User: The site on this DUF2147 domain-containing protein from Sneathiella is mostly loops, with greasy side chains set among histidines, acids and backbone polar groups. How does a binder cover the grease while satisfying its polar neighbours?

The target is: MRMMAIAAFTLLMMTGTALADKWTGLYQNVDHLDGAIGTLSVVKLEDGSYRIVVTTDALNHCPGGGPGIVTATGREEGDRLIRENVKYKCGDGPFQEGKGGAYMLDTNGVLSTETIFGHTVYFHRVHP

The starting 94-residue minibinder is: SEAERLEIIFIEMQERLKEYKAYFEKKEKEAKKAGPKKDKALAELKKLKKMAAKNMDAAVKKHEKALPKLSEEDKKVLNAMIKEIRELIAKLAQ

Structure prediction before any mutation:
Amino acid sequence: MRMMAIAAFTLLMMTGTALADKWTGLYQNVDHLDGAIGTLSVVKLEDGSYRIVVTTDALNHCPGGGPGIVTATGREEGDRLIRENVKYKCGDGPFQEGKGGAYMLDTNGVLSTETIFGHTVYFHRVHP
Amino acid sequence: SEAERLEIIFIEMQERLKEYKAYFEKKEKEAKKAGPKKDKALAELKKLKKMAAKNMDAAVKKHEKALPKLSEEDKKVLNAMIKEIRELIAKLAQ
């Protein structure tokens, strides 16, 4: 009785801390060149696609690197999360069409993507 | 120190500008082989190069604000690095 209860509790603890989905989460990047903070929110939707929102103090899509917002839908493809229907806005300006891309997630929960300028940025998981 | 922090940042800006140069040179070679889409592809790369240059210039200006508080010796070193960075930015924007 006691040994079976301990084993069941151990399994419950392990399953209770597992992510429902590996992509869903809140991630943060701090750009080492200017200290700009970017947050990335990924949420899995009921239809199996993802809602993606990035907010940053310095968006690459914006001339001069001002603050901006990116929205996208995500589609899982193999080991990548493909960005689709990308929109972005710079400051208080209107949303514009953006280019797609992909996210990769390593075993440590670090999410990465290539910028429109060809360098890699890393978002570290903040939650969960 | 603040001067040491800025030196590291400026070294990393030079490295990123070298990465941008290599990336855009590669993409330009590919675009020159694009056949009928060559002109459109090259025009898009030129736009991206100018955006990268403008964004890097804004980052340099942000950190340049910290220089007046530093010693004259440190300013001399850092201003030389900024001059080199601005030359790389100008070449990127071409």
């Amino acid at each position: 009785m006691r040994m079976m209860a301990i084993a069941a509790f151990t399994l419950l603890m392990m399953t209770g801390t597992a992510l429902a989905d590996k992509w869903t989460g809140l991630y943060q990047n701090v750009d080492h060149l200017d200290g700009a903070i970017g947050t990335l929110s990924v949420v899995k939707l009921e239809d199996g696609s993802y809602r993606i929102v990035v907010t940053t103090d310095a968006l690459n899509h914006c001339p001069g690197g001002g603050p901006g917002i990116v929205t996208a839908t995500g589609r899982e493809e193999g080991d990548r999360l493909i960005r689709e229907n990308v929109k972005y806005k710079c400051g208080d300006g209107p949303f514009q069409e953006g280019k797609g891309g992909a996210y990769m997630l390593d075993t440590n929960g670090v999410l990465s993507t290539e910028t429109i300028f060809g360098h890699t940025v890393y978002f570290h998981r903040v939650h969960p | 120190s603040e001067a040491e922090r800025l030196e590291i940042i400026f070294i990393e800006m030079q490295e990123r500008l070298k990465e941008y140069k290599a990336y855009f040179e590669k993409k330009e070679k590919e675009a020159k082989k694009a056949g009928p889409k060559k002109d459109k592809a090259l025009a898009e790369l030129k736009k991206l190069k100018k955006m990268a240059a403008k964004n890097m210039d804004a980052a340099v200006k942000k950190h340049e604000k910290a220089l007046p508080k530093l010693s004259e010796e440190d300013k001399k070193v850092l201003n030389a690095m900024i001059k080199e960075i601005r030359e790389l930015i100008a070449k990127l924007a071409q």

Reply: It uses two helices. Binder Tyr20, Tyr23 and Phe24 on helix 1 join Met51 and Ala52 on helix 2 around target Phe117, while binder Met13, Arg16, Met56 and His63 gather at target Leu33. All structures and binding outcomes here are computed, not measured. Each mutant is built on and compared with the reference, the best design so far.

User: Does the Arg16Phe, Lys62Pro mutant retain less affinity than the starting design?

Reply: Yes, it is predicted to retain far less. In the reference, binder Arg16 lies against target Leu33 and His119, and binder Lys62 hydrogen-bonds to the backbone of target Asp34. The mutant has no reliable bound arrangement. Losing the arginine could matter, as could a proline in helix 2.

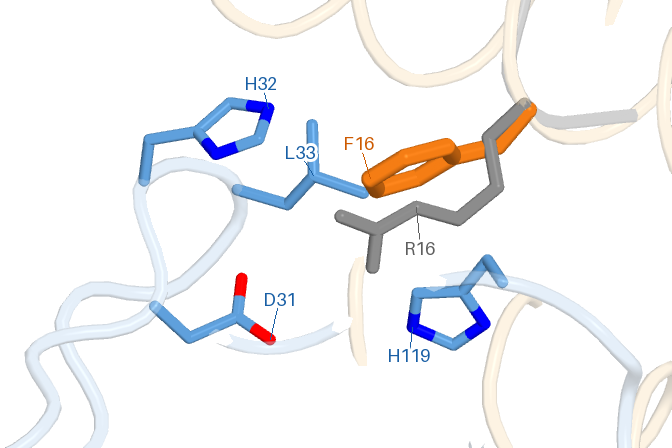
Arg16Phe overlaid on the earlier pose near target Asp31, His32, Leu33 and His119, with the old side chain gray, the new one orange and target residues blue. The close-ups each come from a single predicted structure, whose polar contacts are dashed; some don't hold up in repeat predictions, and the text doesn't count them.

User: Does Met56Glu make this a better binder?

Reply: No, a far worse one in the predictions. Binder Met56 rests on target Leu33, and with glutamate there the complex cannot be placed with confidence. A charge beside that greasy leucine is probably costly.

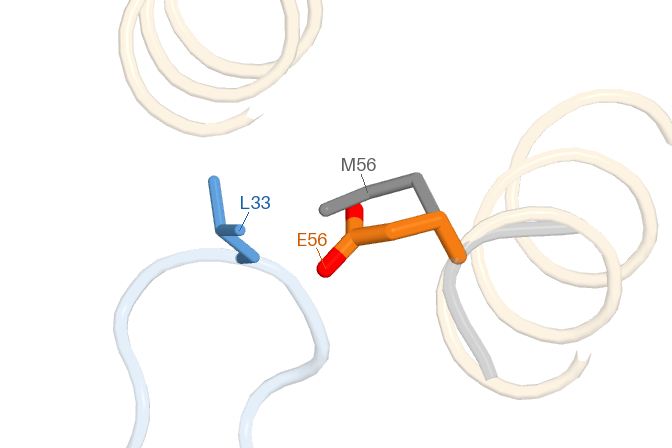
Met56Glu overlaid on the earlier pose beside target Leu33.

User: Should I worry that Tyr23His with Asn55Lys might wreck binding?

Reply: No, the pair is expected to enhance it, and becomes the reference. Binder His23 keeps the tyrosine's contacts with target Phe117 and Gly118. Binder Asn55 hydrogen-bonds to the target backbone at Asn60, Gly64 and Gly65, whereas Lys55 bonds to target Asn60 and the backbone of target Ala58. Binder Met56 and Ala58 lose their packing. Lysine's reach may suit this loop, but neither mutation is tested alone.

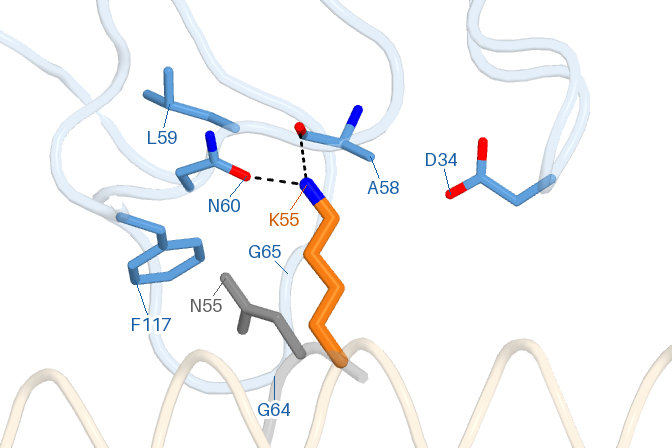
Asn55Lys among target residues including Ala58, Asn60, Gly64 and Gly65.

User: Is the binder improved by Ile9Tyr with Tyr20Phe?

Reply: It appears not; predicted binding worsens. Binder Phe20 still meets target Phe117 and His119 but lacks tyrosine's hydrogen bond to the latter. Binder position 9, on helix 1, only grazes the target either way. Binder Lys55 trades its bond to target Ala58 for a salt bridge with Asp34 and contact with Phe117. No single change clearly explains the decline.

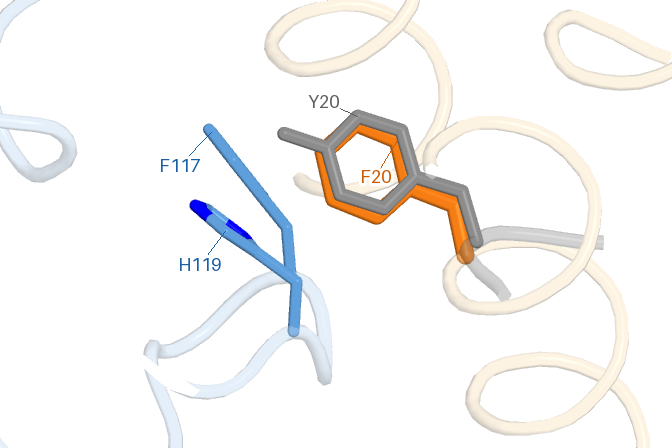
Tyr20Phe beside target Phe117 and His119.

User: What verdict would you give Tyr20Pro with Leu48Asp?

Reply: Unfavourable; computed binding falls sharply, and no dependable complex emerges. Proline replaces a binder ring that contacts target Phe117 and His119, and may distort helix 1. On helix 2, aspartate puts a charge where binder Leu48 brushes the target's nonpolar Ile116 and Phe117. Either could be responsible.

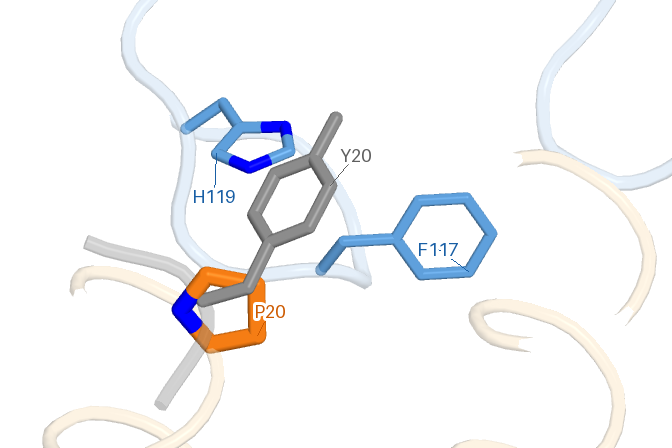
Tyr20Pro with target Phe117 and His119.

User: Does the Glu12Leu, Lys55Arg mutant retain less affinity than the reference?

Reply: No, its predicted affinity is about the same, so the reference stays. Binder Leu12 gives up glutamate's hydrogen bond to target His32 and only skims Leu33. Binder Arg55 loses the bond to target Ala58 but keeps Asn60, touches Phe117 and forms salt bridges with Asp31 and Asp34. Gains and losses may cancel.

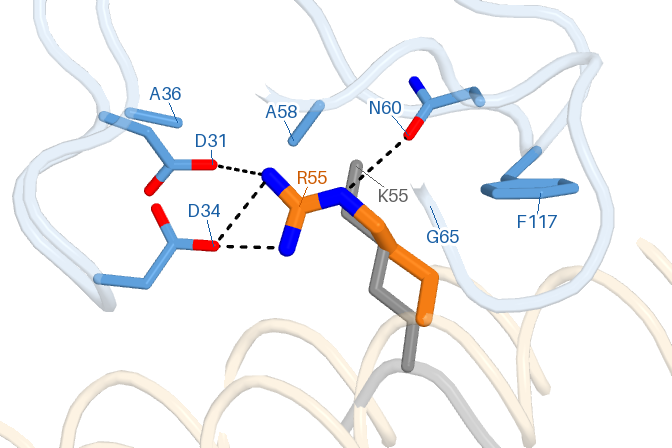
Lys55Arg among target residues including Asp31, Asp34, Asn60 and Phe117.

User: Does Arg16Gln with Glu19His make a better binder?

Reply: No, a much worse one as modelled. In this reference, binder Arg16 forms a salt bridge with target Asp31, which neutral glutamine loses while still touching Leu33 and His119. Binder Glu19 only grazes target His119, whereas histidine rests on it and bonds to the Gly118 backbone. Binder Lys55 also releases target Ala58. The lost charge pair is a plausible cause, though not isolated.

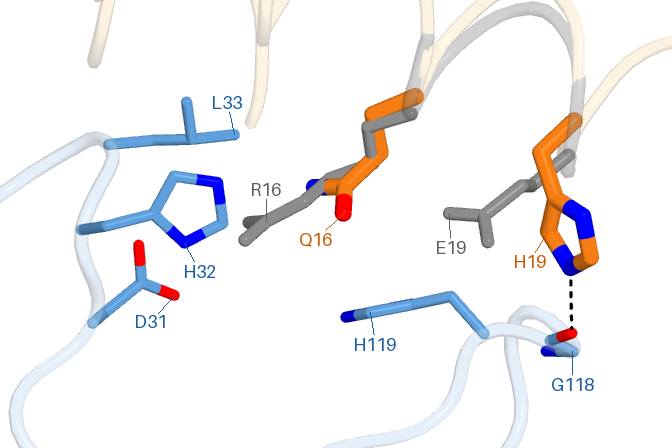
Arg16Gln and Glu19His with target Asp31, His32, Leu33, Gly118 and His119.

User: Should I worry about Leu48Tyr with Ala52Thr?

Reply: Yes, binding is predicted to worsen greatly. Binder Ala52 sits against target Phe117, and binder Leu48 lightly touches Ile116 and Phe117 of the target. Both replacements are larger and might crowd that loop, but there is no trustworthy mutant complex to confirm it.

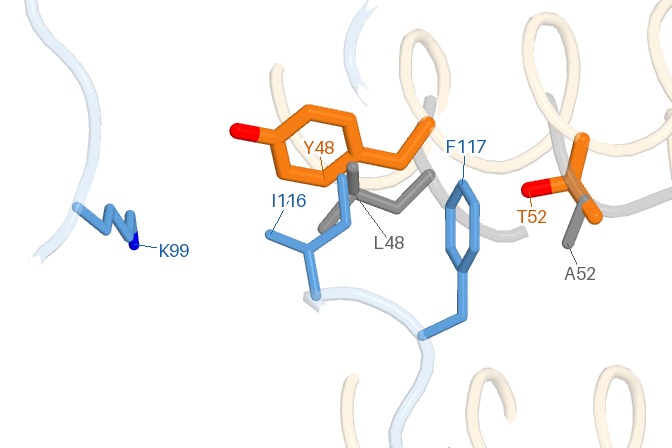
Leu48Tyr and Ala52Thr near target Lys99, Ile116 and Phe117.

User: Is the binder improved by Tyr20Ile?

Reply: It appears so; predicted binding rises, and Ile20 joins the reference. Isoleucine keeps the packing on target Phe117 and His119 without tyrosine's hydrogen bond, so that bond seems dispensable. Binder Glu19 now settles against target His119 and bonds to the Thr120 backbone. A more compact nonpolar side chain may let helix 1 fit this strand better.

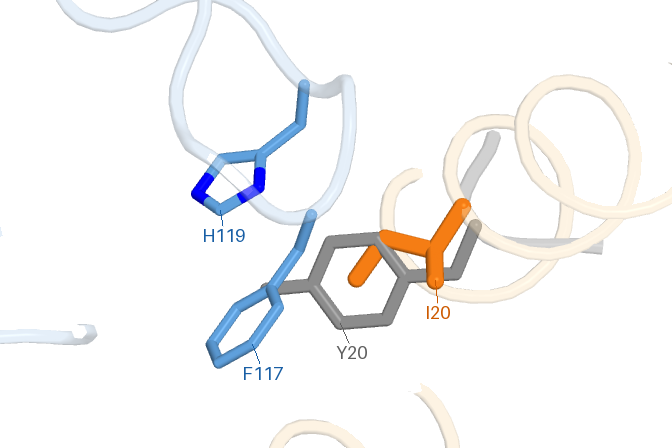
Tyr20Ile beside target Phe117 and His119.

User: What is your verdict on Ile9Met with Glu19His?

Reply: Unfavourable; modelled binding goes down. Binder Met9 meets target Leu33 more fully than isoleucine does. However, binder position 19 switches its backbone partner from target Thr120 to Gly118, and binder Ile20 leaves target His119. The altered fit along the strand may outweigh the added packing.

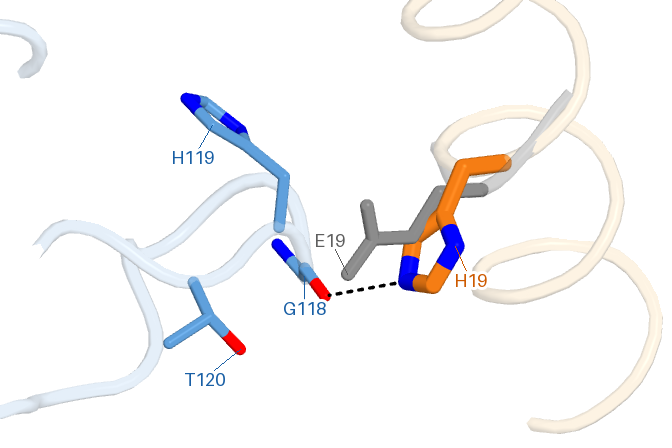
Glu19His with target Gly118, His119 and Thr120.

User: Does the Phe24Ile mutant retain less affinity than the reference?

Reply: Yes, far less by prediction. Binder Phe24 presses on target Phe117, while isoleucine makes no lasting contact. Binder Glu19 also loses its bond to target Thr120, and binder Ile20 its contact with target His119. Closer packing by binder Leu48 does not compensate. This lone mutation suggests that the ring's reach and broad face help seat helix 1.

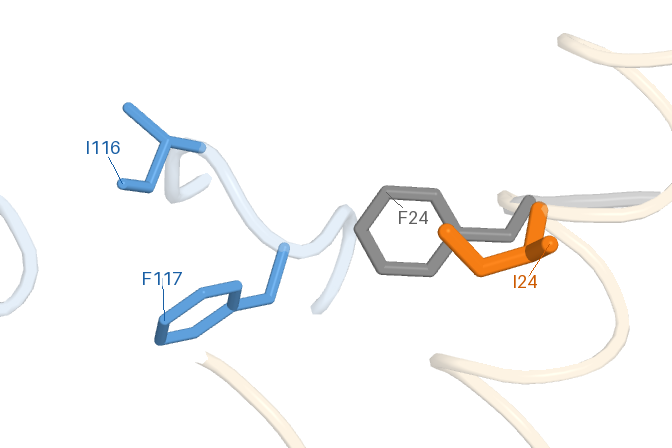
Phe24Ile near target Ile116 and Phe117.

User: Does Glu12Gln with Glu19Lys make a better binder?

Reply: No, it is predicted to be far worse, with no convincing docked position. In the reference, binder Glu12 hydrogen-bonds to target His32, and binder Glu19 to the backbone of target Thr120. Lysine cannot accept a hydrogen bond as glutamate does, which may matter, but both acids disappear together.

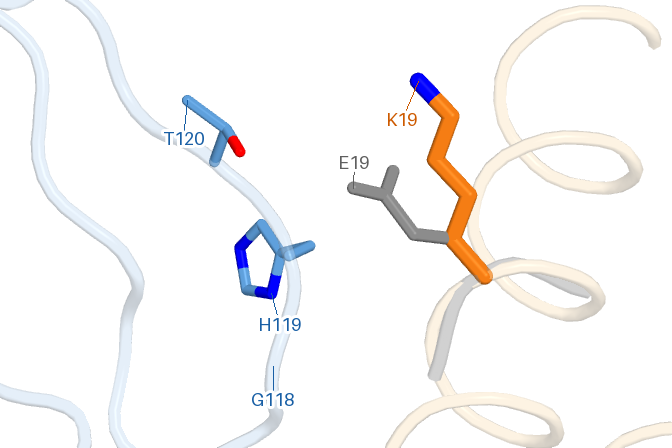
Glu19Lys overlaid on the earlier pose near target Gly118, His119 and Thr120.

User: I'm worried Glu19Tyr with Ala52Met might hurt binding. Should I be?

Reply: Yes, a large loss is expected. Binder Tyr19 stays against target His119 but drops the Thr120 bond. Binder Met52 touches target Phe117, as alanine does, yet binder His23 loses that ring and binder Lys55 stops leaning on target Asn60. Extra bulk at either position may displace the neighbours.

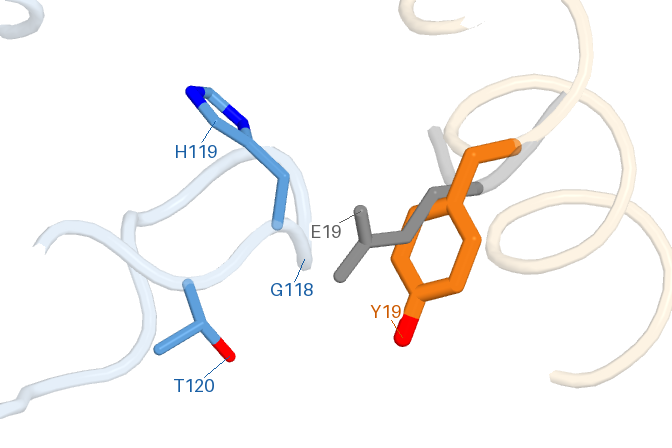
Glu19Tyr with target Gly118, His119 and Thr120.

User: Is the binder improved by Phe24Trp with Lys54Thr?

Reply: It appears not; computed binding worsens markedly. Binder Trp24 still reaches target Phe117, but binder His23 no longer does, and binder Lys55 loses its bond to target Ala58 and its packing on Asn60. Binder position 54 has no stable contact before or after, making the larger ring the likelier cause, though unproven.

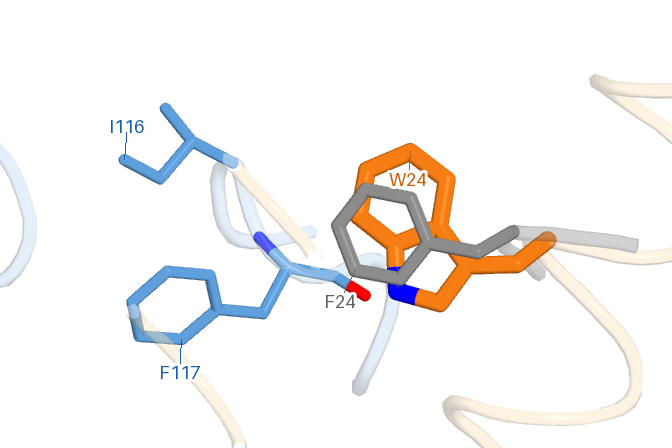
Phe24Trp beside target Ile116 and Phe117.

User: What verdict would you give Leu48Ile with Met51Gly?

Reply: Unfavourable; predicted binding declines. Binder Met51 spans target His61 and Phe117, whereas glycine scarcely reaches Phe117 and tends to loosen helices. Binder Ile48 meets target Phe117 more firmly than leucine, but binder Glu19 loses target Thr120 and binder Ile20 loses target His119. Removing methionine's bulk may be the main cost.

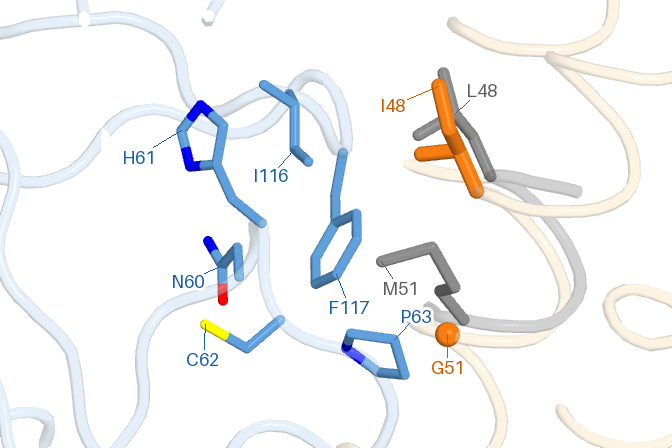
Met51Gly and Leu48Ile among target residues including His61, Pro63, Ile116 and Phe117.

User: Does the Ile9Trp, Ile20Phe mutant retain less affinity than the reference?

Reply: Yes, much less in the model. Binder position 9 still just brushes target His32 and Leu33. Binder Phe20 keeps isoleucine's partners, target Phe117 and His119, but binder Glu19 loses both His119 and Thr120 on the target. A ring at 20 may hold Glu19 away, although both Phe20 mutants also carry an aromatic at 9.

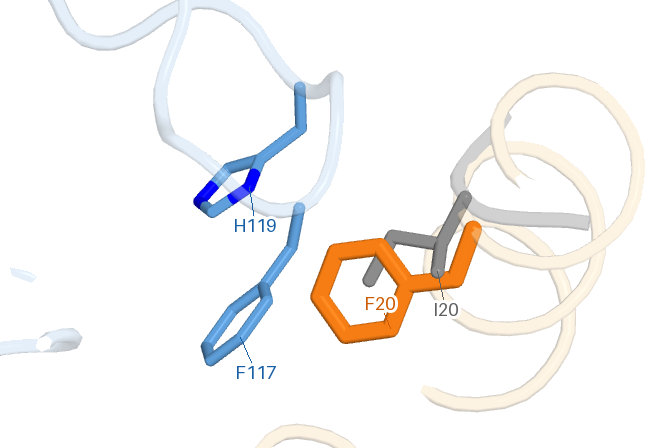
Ile20Phe with target Phe117 and His119.

User: Does Ile8Gln with Met13Ser make a better binder?

Reply: Yes, it is predicted to, and both mutations enter the reference. On helix 1, binder Gln8 grazes target His32 where isoleucine has no persistent contact, while binder Ser13 keeps little of methionine's packing on target Leu33. These contacts do not explain the gain, and neither mutation can take sole credit.

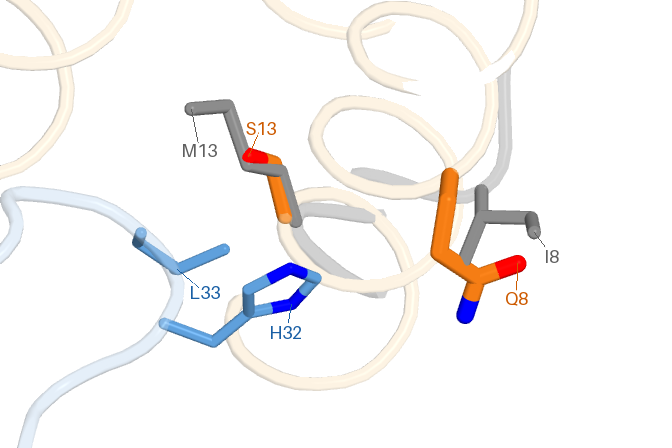
Met13Ser and Ile8Gln near target His32 and Leu33.

User: Which design is best overall?

Reply: The one carrying Ile8Gln, Met13Ser, Tyr20Ile, Tyr23His and Asn55Lys. It is predicted to bind far better than the start, with a confidently modelled interface.

Its sequence is: SEAERLEQIFIESQERLKEIKAHFEKKEKEAKKAGPKKDKALAELKKLKKMAAKKMDAAVKKHEKALPKLSEEDKKVLNAMIKEIRELIAKLAQ

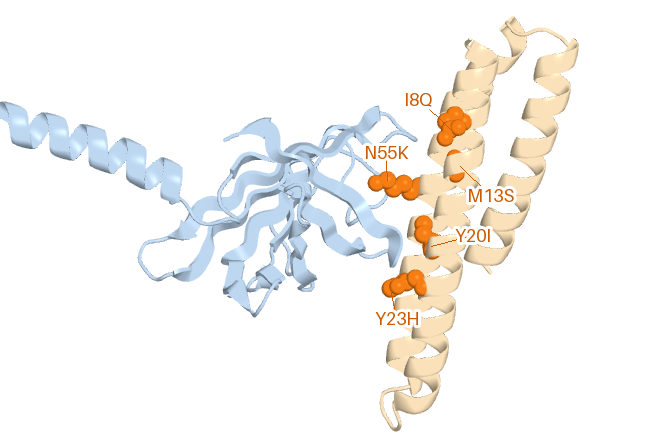
The whole final complex, with the target pale blue, the binder pale orange and side chains that differ from the start as orange spheres.

User: What does this target want from a binder?

Reply: The predictions favor a closely fitted, largely nonpolar pocket for target Phe117, built from binder Ile20, His23, Phe24, Met51 and Ala52. Single mutations give the clearest evidence: isoleucine beats tyrosine at 20, and phenylalanine far outdoes isoleucine at 24. Paired mutations suggest keeping 51 long and 52 small. Target Leu33 is covered by binder Ile9, Arg16 and Met56, and position 56 seems best left nonpolar.

Around these patches, the favored design matches polar groups. Binder Arg16 pairs with target Asp31, binder Glu12 bonds to target His32, and binder His23 to target Glu114. The target's backbone offers partners too: Thr120 for binder Glu19, Asp34 for binder Lys62, Leu33 for binder His63, and Ala58 for binder Lys55, which also bonds to target Asn60.

The predictions disfavor an acid at binder position 56. With less certainty, because the mutations come in pairs, they also argue against prolines in the helices, aromatics at 9, extra bulk at 24 or 52, and replacing Arg16 or Glu19. They favor side chains that fit their own spot while leaving their neighbours' contacts intact.